Client: A phenylalanine sits on a helix at this site of the target, a 4,5-dioxygenase from Pseudomonadota, facing a nanobody binder.

Target sequence: MTSYKINEVINYHAHIYFDDFITRRLARELRSNLNNNFNIKLGGWKNNPVGPHTKPMYMVVFGSKLFPNLVPWLMLNRNGLSILIHPQTNDEMLDHTEHCIWMGKALYLDTEKLN

Starting nanobody: DVQLVESGGGLVQAGGSLRLSCAASGFTVGDAFMYWGRQAPGKGREWVSGILKGASSGAYASSVKGRFTISRDNAKNTLYLQMNNLKPEDTALYYCVKEKDDDDDDSDDPDGFDYWGQGTQVTVSS

Co-folded model of the target and the binder:
Amino acid sequence: MTSYKINEVINYHAHIYFDDFITRRLARELRSNLNNNFNIKLGGWKNNPVGPHTKPMYMVVFGSKLFPNLVPWLMLNRNGLSILIHPQTNDEMLDHTEHCIWMGKALYLDTEKLN
Amino acid sequence: DVQLVESGGGLVQAGGSLRLSCAASGFTVGDAFMYWGRQAPGKGREWVSGILKGASSGAYASSVKGRFTISRDNAKNTLYLQMNNLKPEDTALYYCVKEKDDDDDDSDDPDGFDYWGQGTQVTVSS
């Protein structure tokens, strides 16, 4: 049995999805709260699907030291939004498929865009 | 320059109707994420009704659903809020809002800002 090594994880990504007016407002509020409470890097706000993501979203980049505080905080404060959390490694396909966590409703990812 | 000019407010009896208008310039209303917000005396700002770019229908706060209708006229570049069956609780300063387009690569702008009009006062007497 082959175990994957944690030291190959560069960072972690959280993707916060929205698609209608109400979820858009919730996502904006969450983005502000994330920025105010954590030392993270916010990616751009994407109003149209990009890459494998099939809904509008924004990305949060965070390091492993923040994981045990940020991830539980998201569990409690996501306000019903779907969130994909995955490691950033050299294998984007595994990062977005076998090695990810979904909070809330898991969404379809267009994994053909990862090739 | 983005400009938003609201009009159509006034004093109205409970149960009455008003139509608010938001004349926009510097962008096309059909291509923007827009909403109506309001602020009652001594209260915080709240959203009331919004419409996504390209959408044919709007979303509504639960307090106004079934009574208010958001619409836009792209030829006049104007956003509307039809308010029916008005209640004293609807008394507020109403703002037309355009969200900033955050579609660019500026990942370091976490707060993005909205463009707000000056507001138009709606007062509903019992």
């Amino acid at each position: 049995m082959t175990s994957y090594k944690i030291n190959e994880v560069i960072n972690y990504h959280a993707h916060i999805y929205f698609d209608d007016f109400i979820t858009r407002r919730l996502a904006r509020e969450l983005r502000s709260n994330l920025n105010n409470n954590f030392n993270i890097k916010l990616g751009g706000w994407k109003n149209n699907p990009v890459g494998p993501h099939t809904k509008p979203m924004y990305m949060v980049v965070f390091g492993s030291k923040l994981f045990p505080n940020l991830v539980p905080w998201l569990m409690l404060n996501r306000n019903g939004l779907s969130i994909l959390i995955h490691p950033q490694t050299n294998d984007e396909m595994l990062d977005h498929t076998e090695h990810c966590i979904w909070m809330g409703k898991a969404l379809y990812l267009d994994t053909e865009k990862l090739n | 320059d983005v400009q938003l000019v609201e009009s159509g407010g006034g004093l109205v009896q409970a149960g009455g109707s008003l139509r608010l208008s938001c004349a926009a310039s510097g962008f096309t209303v059909g291509d923007a994420f827009m909403y109506w917000g309001r602020q009652a005396p001594g209260k915080g700002r709240e959203w009331v009704s919004g419409i996504l770019k390209g959408a044919s229908s709007g979303a509504y706060a639960s307090s106004v659903k079934g009574r208010f209708t958001i619409s836009r006229d792209n030829a006049k570049n104007t956003l509307y809020l039809q308010m029916n069956n008005l209640k004293p609780e609807d008394t507020a300063l109403y703002y037309c809002v355009k969200e900033k387009d955050d579609d660019d690569d500026d990942s370091d702008d976490p707060d993005g800002f909205d463009y707000w009009g000056q507001g138009t006062q709606v007062t509903v007497s019992s």

Consultant: That is target F21, with nearby arginines and a loop carrying W45. Numbering is sequential along each chain. All structures and outcomes here are computed, not measured.

Client: Binder Y35, in CDR1, packs against target F21 and R25 and hydrogen-bonds to R25; D108, in CDR3, has no lasting contact. Tell me if Y35L/D108T compromises binding.

Consultant: It doesn't; predicted binding strengthens, making this the current lead. L35 keeps only F21, and T108 brushes target L42. These contacts don't explain the gain, and neither swap can claim it alone.

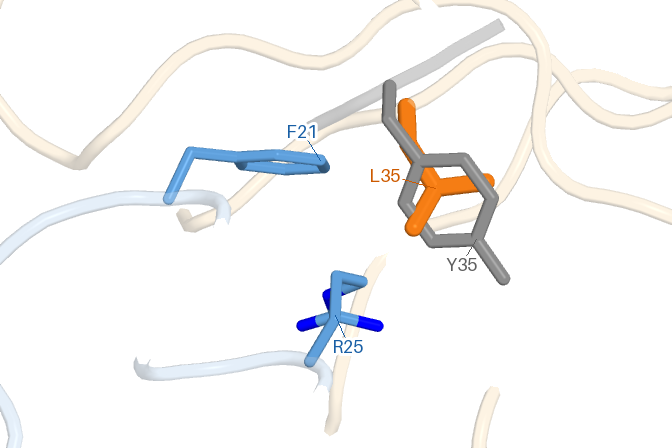
Y35L beside target F21 and R25, with the old side chain gray, the new orange and target residues blue. Each close-up shows one of several predicted models, with close polar atoms joined by dashes; the text goes by what most predictions agree on, which may be fewer bonds.

Client: In CDR3, D103 pairs backbones with target W45, while D109 holds nothing. Would D103N/D109Q be preferred over the current lead?

Consultant: No; predicted binding is about equal, so the lead stays. N103 keeps the backbone bond, Q109 stays free, and binder S107 gains a backbone bond to target N35. These two charges seem dispensable here.

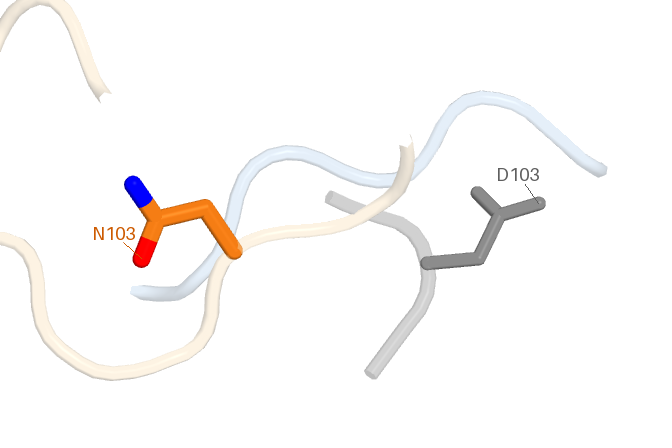
D103N, with the old binder laid onto the new pose and no target residue close enough to draw.

Client: G50, in CDR2, grazes target F21, and D101, in CDR3, grazes target N47. What would you expect from G50R/D101E?

Consultant: Expect far weaker binding, with no reliable placement on the target. Arginine may crowd F21 and add positive charge near the target's arginines, though D101E could contribute.

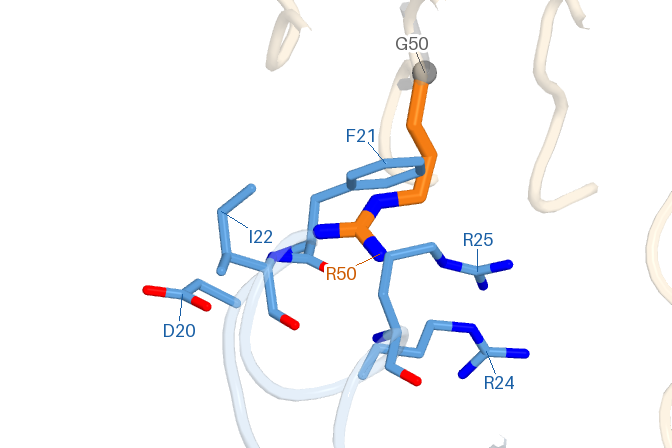
G50R laid onto the earlier pose, beside target D20, F21, I22, R24 and R25.

Client: In CDR3, E99 forms salt bridges with target R24, R25 and R28 and packs against R28; S107 lightly meets target R31, L42 and G43. Would E99N/S107G help or hurt?

Consultant: Hurt, badly, in the prediction, which finds no dependable pose. Neutral asparagine cannot balance that arginine cluster, a plausible cause, but glycine may also loosen the loop.

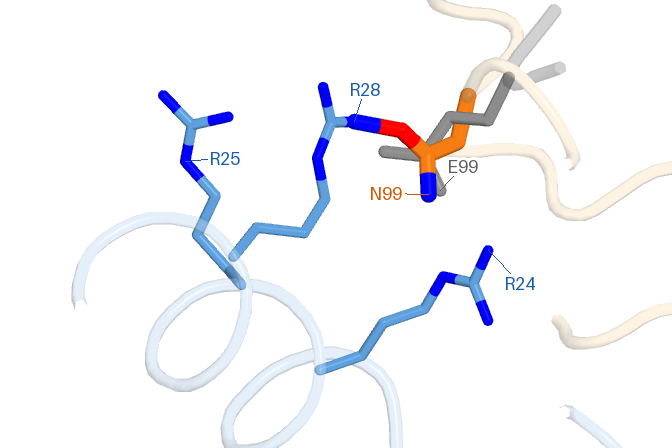
E99N beside target R24, R25 and R28.

Client: F33, in CDR1, rests on target R24 and N47, and F113, in CDR3, has no stable contact. So if I introduce F33N/F113Y, does binding go down?

Consultant: No, predicted binding goes up, and this becomes the current lead. N33 just reaches R24, and Y113 skims target R25. Binder L52 gains packing on R24, A59 on target I22, and D101 a backbone bond to N47, while D114 loses its salt bridge to target R28. The benefit may come from this resettling rather than either side chain directly.

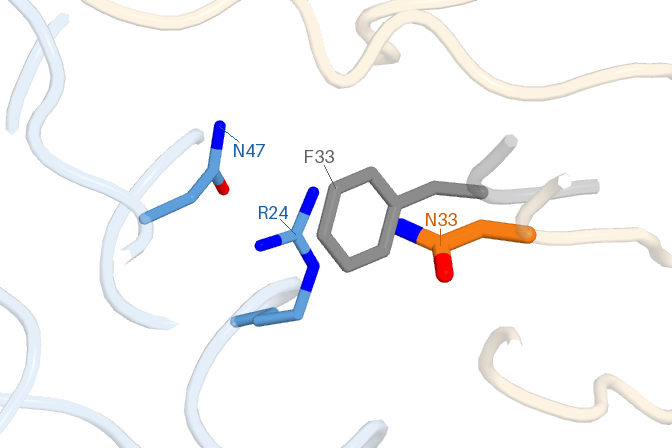
F33N beside target R24 and N47.

Client: A59, in CDR2, lies against target F21 and I22. Tell me if A59L compromises binding.

Consultant: Yes, predicted binding is severely compromised, and no convincing complex emerges. Leucine suits a greasy patch chemically, but there is probably room for little more than a methyl group.

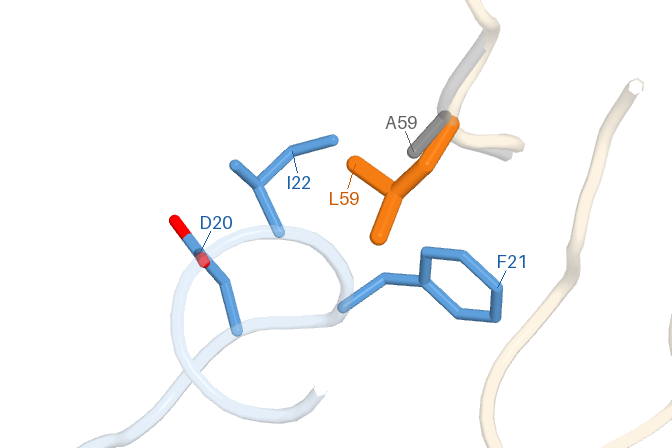
A59L laid onto the earlier pose, beside target D20, F21 and I22.

Client: G50 grazes target F21, and S107 now has a backbone hydrogen bond with target R31. Would G50A/S107G be preferred?

Consultant: No, the current lead is predicted to bind far better. A50 presses on F21, G107 only brushes target L42, G43 and G44, and the pose moves. Binder L35, W47 and L52 lose their packing on target F21, I22 and D20 respectively, and K100 approaches the like-charged target R28. Even a methyl may dislodge this patch, though S107G could share the blame.

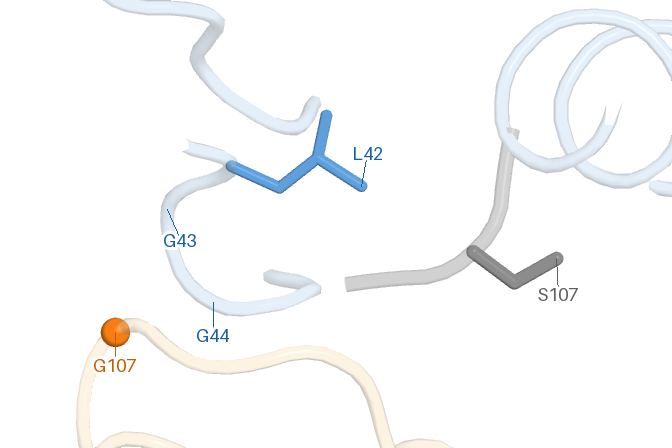
S107G beside target L42, G43 and G44, with the old binder laid onto the new pose.

Client: D101 has that backbone bond to target N47, and Y113 skims target R25. What would you expect from D101S/Y113H?

Consultant: Expect weaker binding, likely. Neither new residue holds the target, and binder D104 and D105 lose their backbone pairing with target W45, although D114 regains R28. CDR3 seems to slip, through either swap or both.

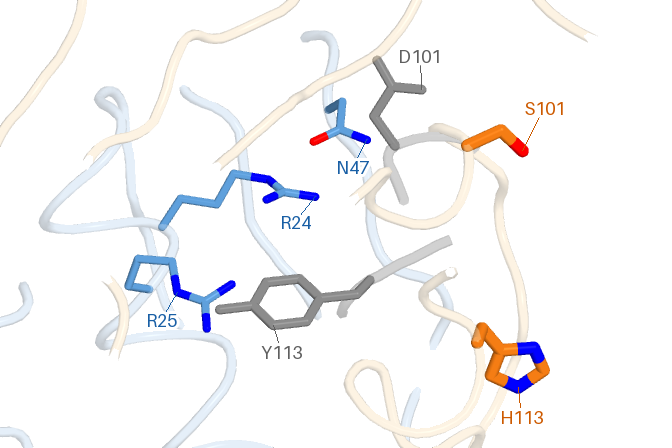
D101S/Y113H beside target R24, R25 and N47.

Client: G50 grazes target F21, and D111, in CDR3, has a backbone bond with target R25. Would G50H/D111E help or hurt?

Consultant: Hurt, by the prediction. H50 packs against F21, E111 loses contact, and the binder shifts, shedding the same L35, W47 and L52 packing as with alanine. That repetition suggests position 50 needs to leave space, though it is never swapped alone.

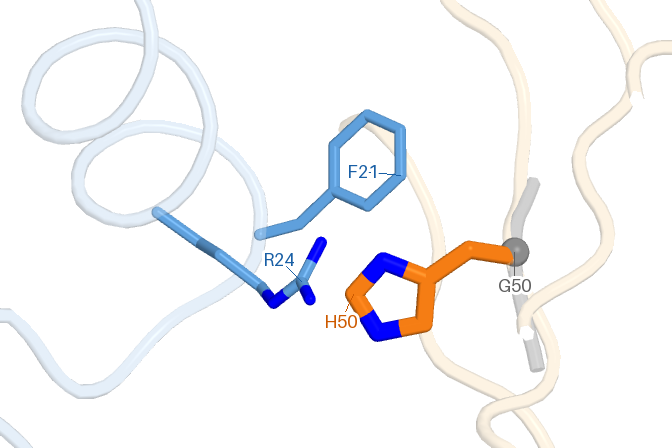
G50H beside target F21 and R24, with the old binder laid onto the new pose.

Client: D105, in CDR3, has backbone hydrogen bonds with target R31 and W45. If I introduce D105I, does binding go down?

Consultant: No, it is predicted to rise, giving a new current lead. I105 keeps both bonds and adds packing on W45. Binder K100 bonds to target N47, D103 to N48, and T108 settles on R31, though D101's bond to N47 goes. A branched hydrocarbon probably suits the tryptophan ring better than a carboxylate, and favors an extended backbone.

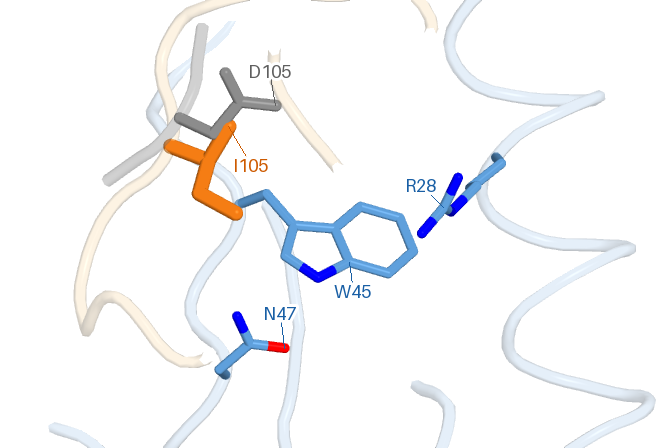
D105I beside target R28, W45 and N47.

Client: Binder L35 packs against target F21. Tell me if L35Y, restoring the original residue, compromises binding.

Consultant: It doesn't; modelled binding improves, and this becomes the current lead. Y35 covers both F21 and target R25, probably because its broad ring spans what leucine cannot. The earlier gain may therefore have come from D108T, or the preference may depend on the surrounding swaps.

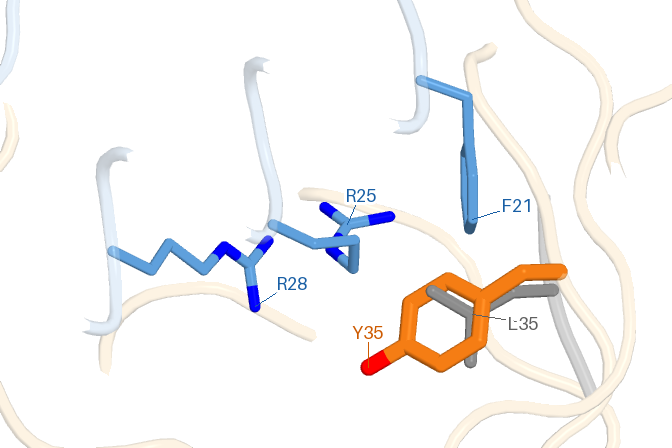
L35Y beside target F21, R25 and R28.

Client: I105 holds target W45 and R31. Y113 now packs against target R28 and W45 and hydrogen-bonds to R31. Would I105D/Y113V be preferred?

Consultant: No, the current lead is predicted to bind much better; this candidate finds no trustworthy pose. Both swaps remove side chains lying on W45, which may leave CDR3 poorly anchored.

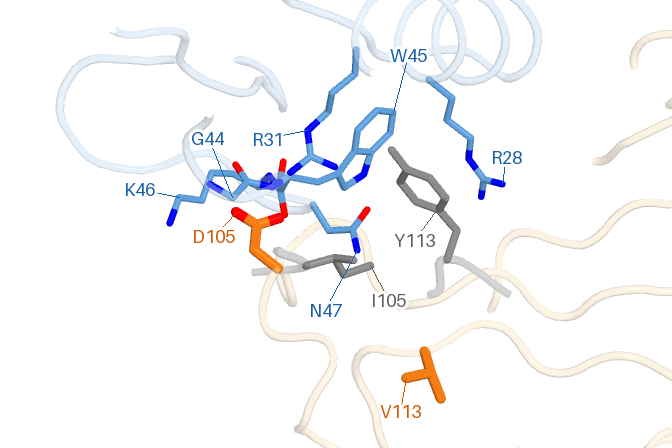
I105D/Y113V laid onto the earlier pose, beside target R28, R31, G44, W45, K46 and N47.

Client: With Y113 touching target R28, R31 and W45, what would you expect from Y113W?

Consultant: Expect much weaker binding. W113 packs on all of them but loses the hydrogen bond to R31. Binder E99 also loses its salt bridge to target R25, and K100 its bond to N47. Tyrosine's size and hydroxyl seem to matter beyond simply being aromatic.

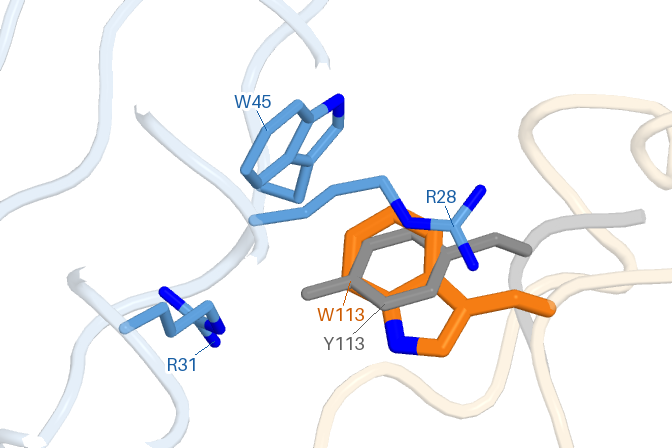
Y113W beside target R28, R31 and W45.

Client: Would Y113E, replacing that same ring between the target's arginines and W45, help or hurt?

Consultant: Hurt, greatly, according to the prediction. E113 makes no lasting contact, and T108 leaves R31, although binder D111 gains salt bridges with target R25 and R28. Complementary charge apparently cannot replace the ring's packing.

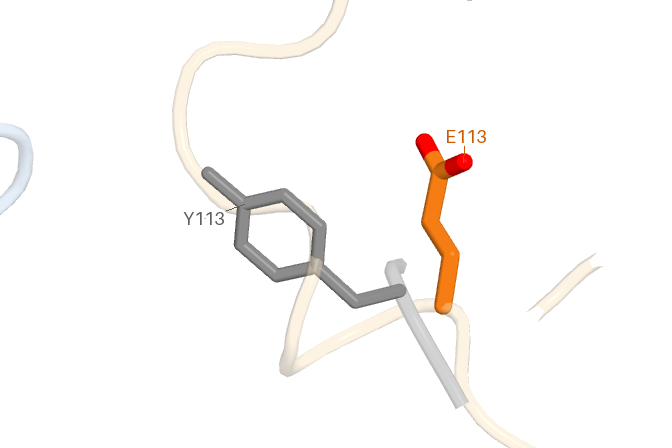
Y113E, with the old binder laid onto the new pose and no target residue close enough to draw.

Client: D104, in CDR3, packs against target K46 and forms a salt bridge with it; Y113 holds R28, R31 and W45. If I introduce D104A/Y113I, does binding go down?

Consultant: Yes, predicted binding drops sharply. Neither new residue engages the target, and binder K100 and D102 lose their backbone bonds to target N47. Losing tyrosine could suffice, so D104's share is uncertain.

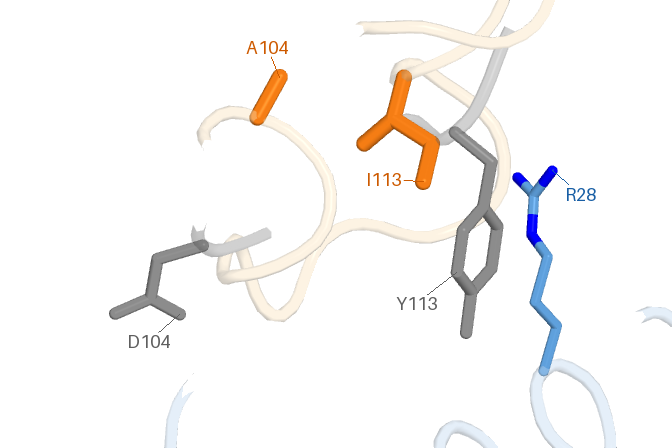
D104A/Y113I near target R28, with the old binder laid onto the new pose.

Client: Which candidate is best overall?

Consultant: The lead after L35Y, carrying F33N/D105I/D108T/F113Y relative to the start. It is predicted to bind far better than the starting design, with a confidently modelled interface.

Final sequence: DVQLVESGGGLVQAGGSLRLSCAASGFTVGDANMYWGRQAPGKGREWVSGILKGASSGAYASSVKGRFTISRDNAKNTLYLQMNNLKPEDTALYYCVKEKDDDDIDSTDPDGYDYWGQGTQVTVSS

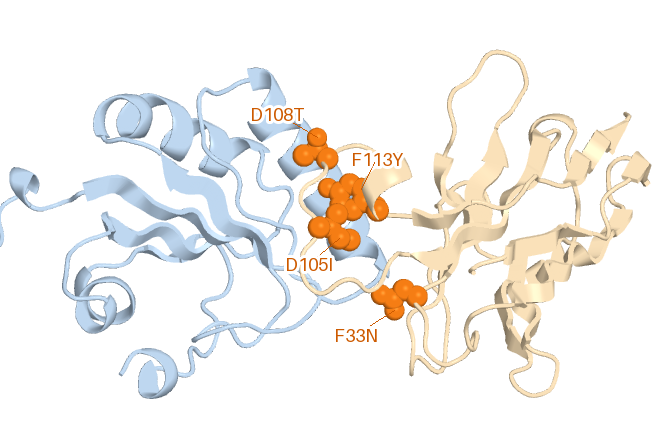
The final complex, with the target pale blue, the binder pale orange and side chains differing from the start as orange spheres.

Client: What does this target want from a binder?

Consultant: Around target F21 and I22, the predictions favor close packing by binder Y35, framework W47 and L52, with alanine at 59 and probably glycine at 50. Against target R24, R25 and R28, they favor acidic E99, with D114 also meeting R28. Along the target's W45 loop, they favor CDR3 backbone hydrogen bonds, hydrophobic I105 on the tryptophan, and possibly acidic D104 against K46. Binder 113 does best as tyrosine, packing on R28 and W45 while bonding to R31. They disfavor added bulk at 59, probably any side chain at 50, neutralizing E99 or putting glycine at 107 (both seen only in paired swaps), and every replacement of Y113 tried.